User: The target is the UPF0102 protein DFR64_0538 from Chloroflexota: MTENKTLTHNQRLGRWGEEAARQYLLAQGLEIVNSNVRTAYGEIDVLARQGEVLVFCEVKTRRTRTFGHPEVAVTPKKQEHMRNAALDYLQTHNLLDSPWRIDVLAIEKDSQDIKNPVKVTWFQNALSG

The starting minibinder is: MSEILKNLLDLAAKVAEAQGISKQNLKRIKAILIITFEFDGISEKEKKKKAKKYTEILKEIAENPEGAKNIEEYIKKMKEVAQ

Co-folded model of the target and the binder:
């Protein structure tokens, strides 16, 4: 049984953004532990490590034609799902006592594909409160 | 992958091997290059300009007997080129 090999426009943007996020984290000196990790509470986009700290990273990618800082807020429900996914992973791997945090990487790509810079905003410890 | 990026990645790997640069720091250098040429969305003119600057930095690492010891300063310079 073969999977659908054609991705939608939004799926291609999402995969591009996840790769950009991995490279951004690598450039900052983090190690990439895994990507697209399935848990009982959803998928973790990127799991990284900064020293001994496990970093569960949500990647938000979009195209924009306007300027400014779009809202990167995560709904309370999504925040709960992200936290539960991280805890499920930590519990499954016996890492509950390990230091960890949840980050959000917001990546904005020019909607017109013109020569404007891609913008990356890194919200470290984004769910602490 | 563009020929510019392929050449820079190859140069970075050769410099890292010759200078004993750690696998982690080579990954950082490669990530900066990949971001610049695959993800930053800059013009071809800007890509050529940055490629020249990256090449100069990589050659400076290769020519510095303390290149691996000073690698953080070189990585900082490469991040400045990327901006």
């Amino acid at each position: 049984m073969t999977e659908n090999k054609t991705l939608t426009h939004n799926q291609r943007l999402g995969r591009w953004g996840e790769e950009a996020a991995r490279q951004y984290l690598l450039a900052q000196g983090l190690e990439i532990v895994n990507s697209n990790v399935r848990t009982a509470y959803g998928e973790i986009d990127v799991l990284a490590r900064q020293g001994e700290v496990l970093v569960f990273c949500e990647v938000k990618t979009r195209r924009t034609r306007t300027f400014g800082h779009p809202e990167v807020a995560v709904t309370p429900k999504k925040q709960e799902h992200m936290r539960n996914a991280a805890l499920d992973y930590l519990q499954t791997h016996n890492l509950l006592d390990s230091p960890w945090r949840i980050d959000v990487l917001a990546i904005e790509k020019d909607s017109q594909d013109i020569k404007n810079p891609v913008k990356v905003t890194w919200f470290q410890n984004a769910l602490s409160g | 992958m563009s020929e510019i990026l392929k050449n820079l990645l190859d140069l970075a790997a050769k410099v890292a091997e010759a200078q004993g640069i750690s696998k982690q720091n080579l990954k950082r250098i490669k990530a900066i290059l990949i971001i610049t040429f695959e993800f930053d969305g800059i013009s071809e003119k800007e890509k050529k300009k940055k490629a020249k600057k990256y090449t100069e930095i990589l050659k400076e690492i290769a020519e510095n007997p303390e290149g691996a010891k000073n690698i953080e300063e070189y990585i900082k310079k490469m991040k400045e080129v990327a901006q």

Where do they meet?

Reply: Binder helix 2 lies against target Q23, L26, A27 and G29. The following binder loop reaches target W16, E19 and A20, and a strand at V118. All structures and binding effects here, however plausible, are computed rather than measured. Each mutant carries swaps in the binder and is compared with the reference, the best design so far.

User: How does I34T affect binding?

Reply: Predicted binding improves greatly, making this mutant the reference. Both side chains pack on target Q23 from helix 2, but the smaller, polar threonine may fit beside that amide better. Elsewhere, binder D40, G41 and K79 gain hydrogen bonds to target V118, N116 and Q28, respectively.

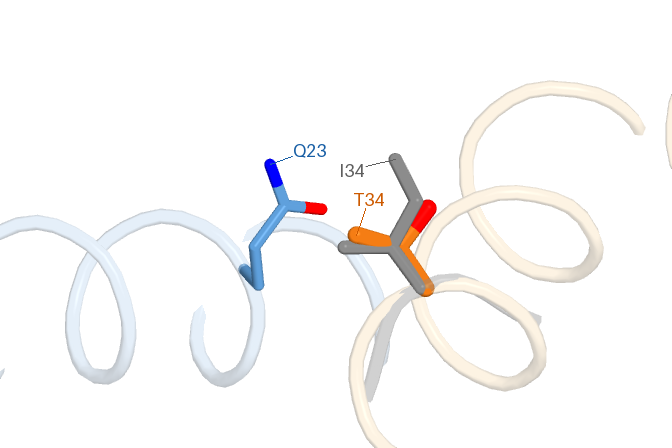
I34T, with the old side chain gray, the new one orange and target Q23 blue. In every panel, a dashed line is a polar contact in that particular model; the text follows the consensus of the predictions, so the two can differ.

User: Does binding drop with K50M?

Reply: Yes, it is predicted to drop sharply. The helix 3 lysine only grazes target P117, while methionine makes no lasting contact, and binder G41 loses its backbone bond to target N116. The lysine may support the binding loop indirectly.

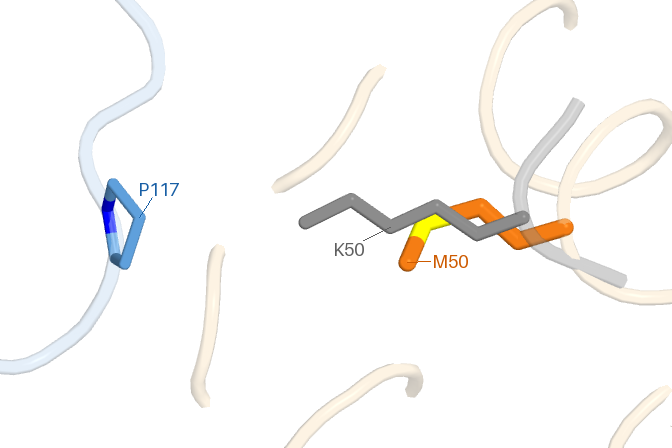
K50M beside target P117.

User: Is R28N with S43E likely to hurt the interaction?

Reply: Yes, it is expected to hurt badly. In the reference, binder R28 rests on target G29, and binder loop residue S43 on target K115. The mutant cannot be placed reliably, and neither swap can be blamed alone.

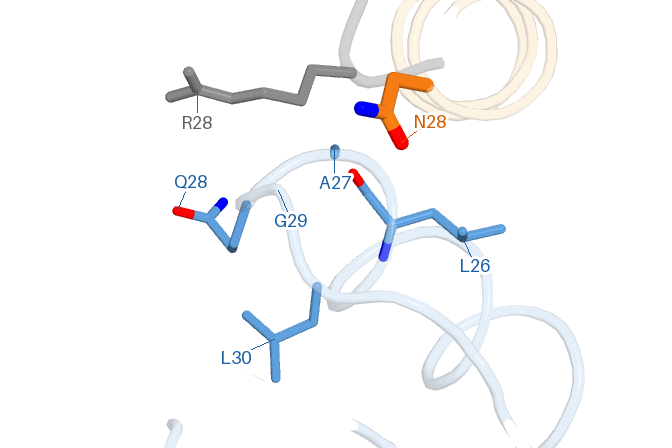
R28N near target L26 through L30.

User: Should I worry about A31H?

Reply: Yes, binding is predicted to worsen greatly. The helix 2 alanine nestles among target Q23, L26 and A27. Histidine yields no trustworthy complex, probably because its ring needs more room.

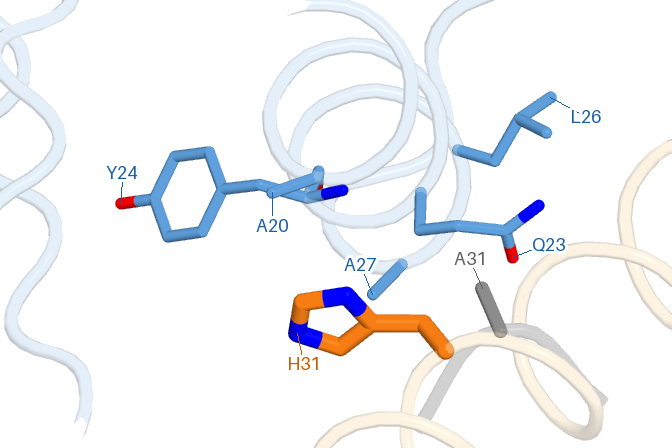
A31H among target Q23, L26 and A27.

User: If F39Y is made, does binding suffer?

Reply: Yes, modelled binding suffers. Tyrosine keeps this loop position's packing on target W16, E19 and A20, but binder D40 and G41 lose hydrogen bonds to target V118 and N116. The added hydroxyl may shift the loop.

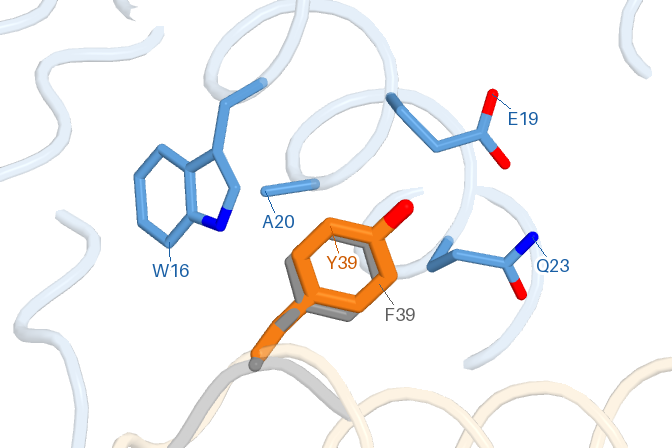
F39Y against target W16, E19, A20 and Q23.

User: Does F39M help or harm?

Reply: It harms predicted binding severely, leaving no dependable bound arrangement. Methionine is hydrophobic too, but its flexible chain may be a poor substitute for a flat ring against target W16, E19 and A20.

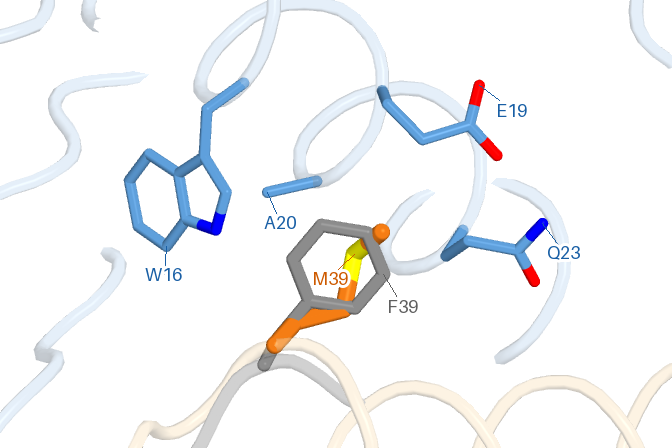
F39M against target W16, E19, A20 and Q23.

User: What is the outcome of G41D?

Reply: Predicted binding is strongly impaired. Aspartate keeps the loop's backbone bond to target N116 and adds packing and a salt bridge with target K115, while binder I42 gains contact with target P117. These gains don't explain the loss; perhaps the loop needs backbone angles that glycine adopts more easily.

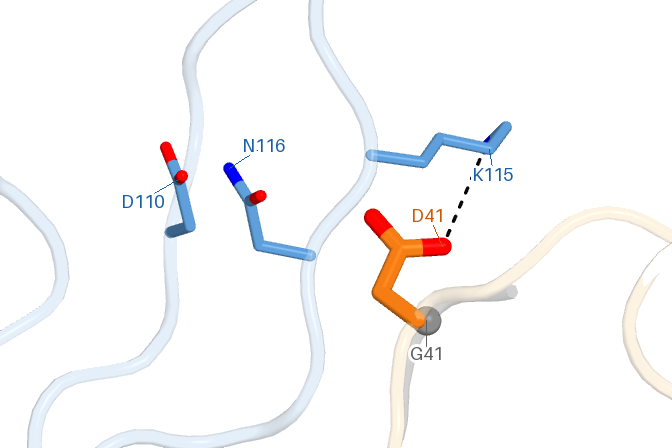
G41D near target D110, K115 and N116.

User: Does binding fall with K50E?

Reply: Yes, it falls steeply in the prediction. The light touch on target P117 disappears, as do the bonds from binder G41 and K79 to target N116 and Q28, though binder I42 now meets target K115. As with methionine, removing the positive charge may unsettle the loop.

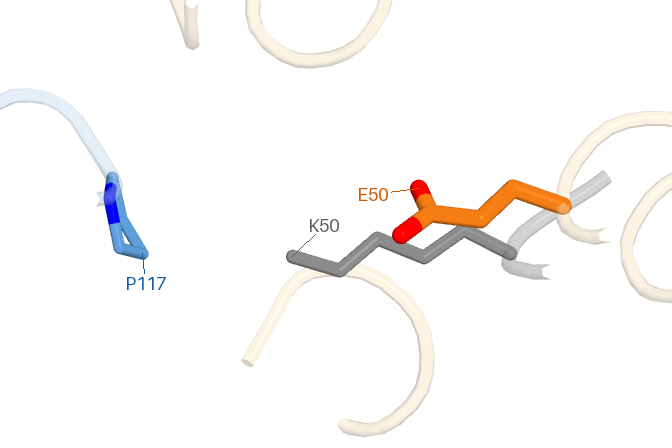
K50E beside target P117.

User: Are A13E and I35L together likely to hurt?

Reply: No, they are predicted to help, and both join I34T in the reference. On helix 2, leucine packs on target Q23 as isoleucine does, and also lies against target Y24. Position 13, on helix 1, has no stable target contact either way. Leucine's shape may fit better, but the two effects cannot be separated.

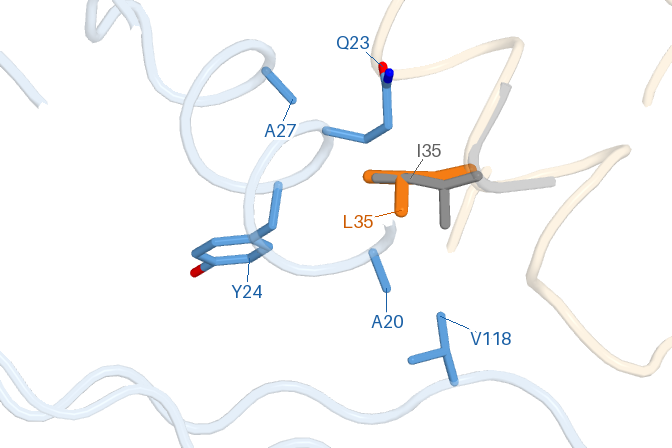
I35L near target A20, Q23, Y24 and A27.

User: Should I worry about R28H with I32W?

Reply: Yes, binding is expected to be much worse, with no reliable placement. In the reference, binder R28 packs on target G29, and binder I32 just brushes target A27. Losing arginine's reach or adding tryptophan's bulk could each disturb helix 2.

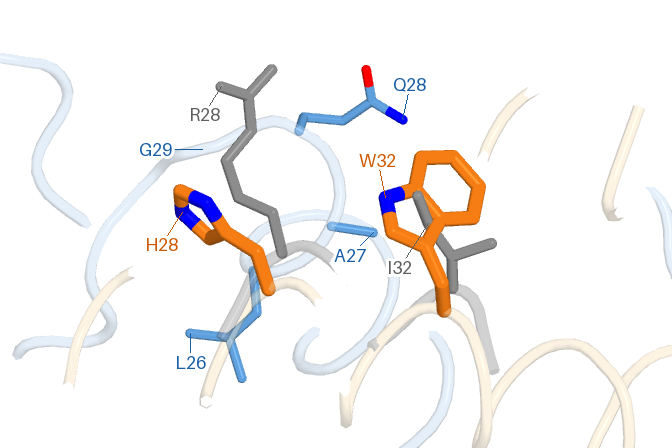
R28H and I32W near target L26 through G29.

User: Would binding suffer with A31I?

Reply: Yes, predicted binding suffers greatly, and the mutant's position on the target is uncertain. Isoleucine is nonpolar like alanine, so size is the likely problem in the tight space among target Q23, L26 and A27.

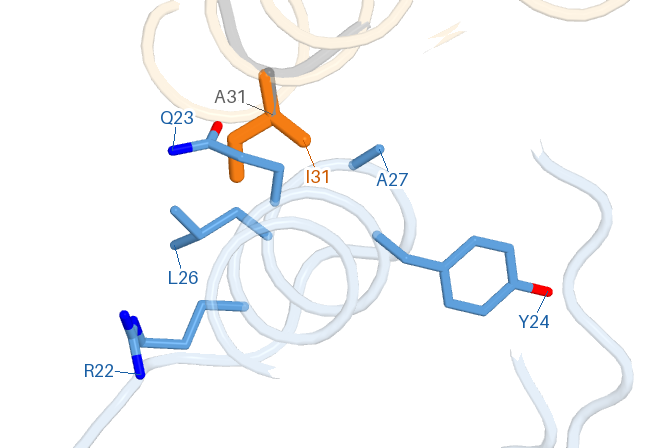
A31I laid onto the earlier design's pose, near target Q23, L26 and A27.

User: Tell me plainly whether T34Q helps or harms.

Reply: It harms computed binding greatly. Glutamine still packs on target Q23, which binder F39 now touches too, but binder D40 loses its contact with target P117 and a bond to target V118. Polarity alone seems insufficient; threonine's compactness may matter.

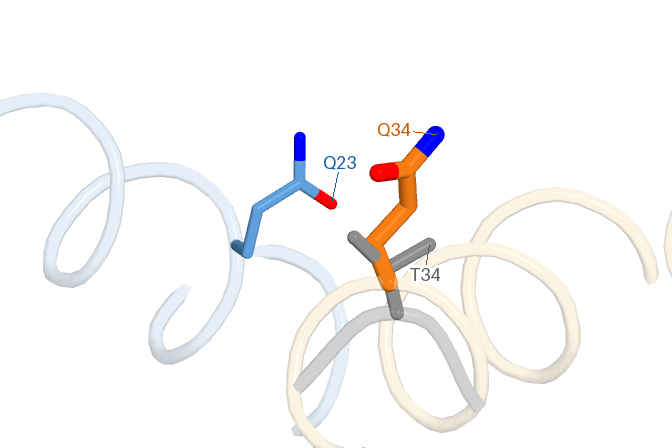
T34Q beside target Q23.

User: How does F39N with G41T fare?

Reply: Predicted binding is far weaker, with no credible complex. The swaps replace both the ring lying on target W16, E19 and A20 and the glycine bonded to target N116. Other mutants show each position is sensitive, so both may contribute.

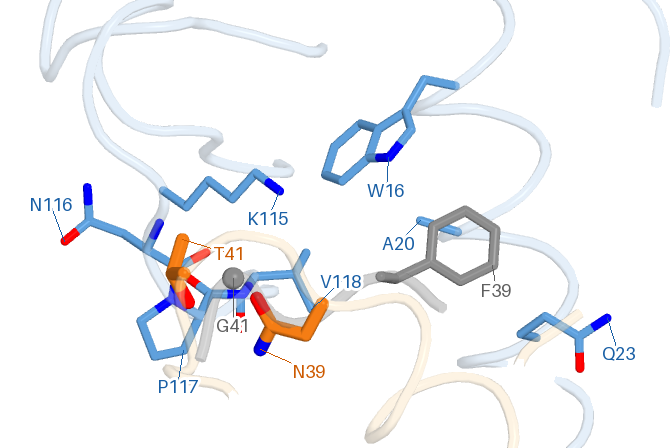
F39N and G41T laid onto the earlier design's pose, near target W16, A20 and N116.

User: Does binding drop with Q24T?

Reply: No, it holds about steady in the prediction, and the reference keeps glutamine. That helix 2 side chain hydrogen-bonds to the backbone of target G29, which the shorter threonine hardly reaches. The bond apparently adds little.

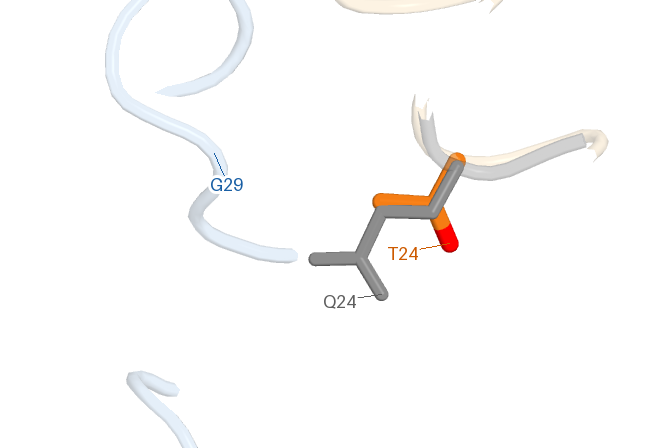
Q24T beside target G29.

User: Is G41I likely to hurt?

Reply: Yes, a large loss is predicted. The backbone bond to target N116 survives, so the contacts offer no explanation. With aspartate also faring poorly, the loop probably favors having no side chain here.

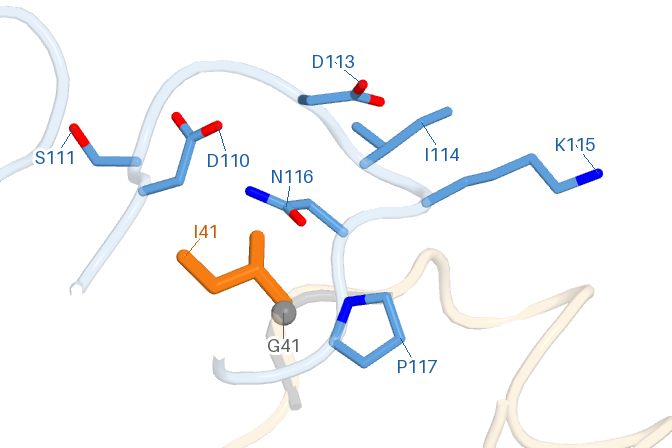
G41I near target K115, N116 and P117.

User: Should I worry about D40S?

Reply: No, it is predicted to enhance binding and enters the reference. Aspartate packs on target P117 and bonds to the backbone of target V118, whereas serine only skims both. That doesn't explain the gain, though serine may avoid the cost of partly burying a charge.

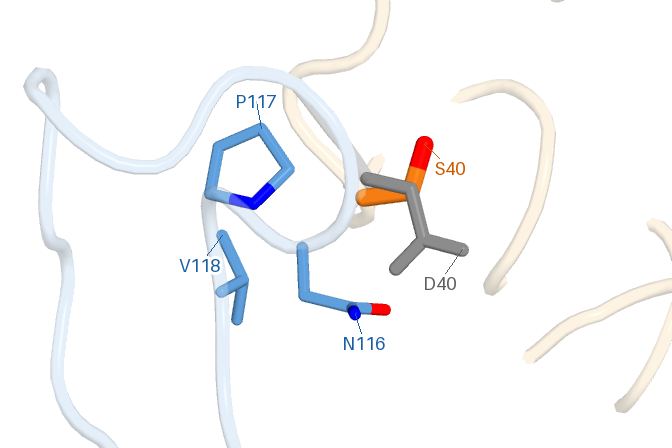
D40S near target N116, P117 and V118.

User: If A31S and S40G are made, does binding suffer?

Reply: Yes, modelled binding suffers. Binder S31 keeps alanine's packing and adds a hydrogen bond to target Q23, and binder K27 gains contact with target L26. Binder G40, like serine, barely meets target P117 and V118. Burying a hydroxyl or loosening the loop could be responsible.

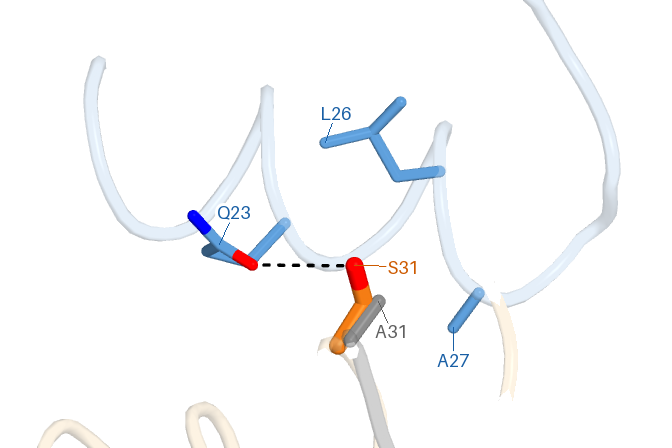
A31S among target Q23, L26 and A27.

User: Does L35T with F39L help or harm?

Reply: It harms predicted binding greatly. Binder T35 loses target Y24 and scarcely reaches Q23. Binder L39 packs on target E19, A20 and Q23, but trades packing on W16 for a hydrogen bond through its own backbone. New contacts from binder R28 and S40 to target A27 and P117 apparently cannot offset the reduced hydrophobic packing.

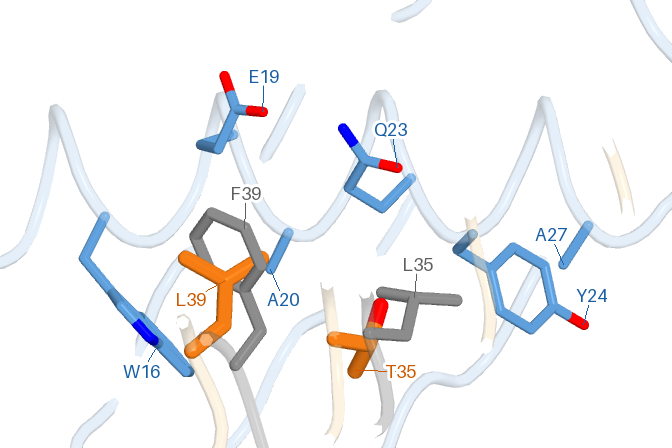
F39L and L35T near target W16, E19, A20, Q23 and Y24.

User: Which design is best overall?

Reply: The mutant carrying A13E, I34T, I35L and D40S, predicted to bind far better than the start, with a confidently modelled interface: MSEILKNLLDLAEKVAEAQGISKQNLKRIKAILTLTFEFSGISEKEKKKKAKKYTEILKEIAENPEGAKNIEEYIKKMKEVAQ

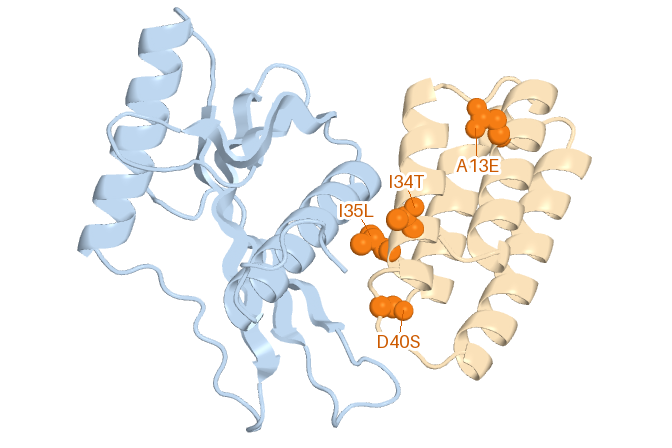
The final complex, with the target pale blue, the binder pale orange and side chains that differ from the start as orange spheres.

User: What does this target want from a binder?

Reply: The predictions favor a close-fitting helix: tiny A31 among target Q23, L26 and A27, compact T34 beside target Q23, and hydrophobic L35 on target Q23 and Y24. Binder R28 covers target G29, though it and L35 are judged only through paired swaps. Binder K79 bonds to target Q28, while binder position 24 tolerates threonine.

In the binder's loop, they favor phenylalanine at 39 against target W16, E19 and A20, serine over aspartate at 40, and glycine at 41, with I42 on target P117 and lysine kept at 50. Avoid bulk at 31, longer side chains at 34, and replacing F39, G41 or K50. An added hydrogen bond or salt bridge does not by itself mean better predicted binding.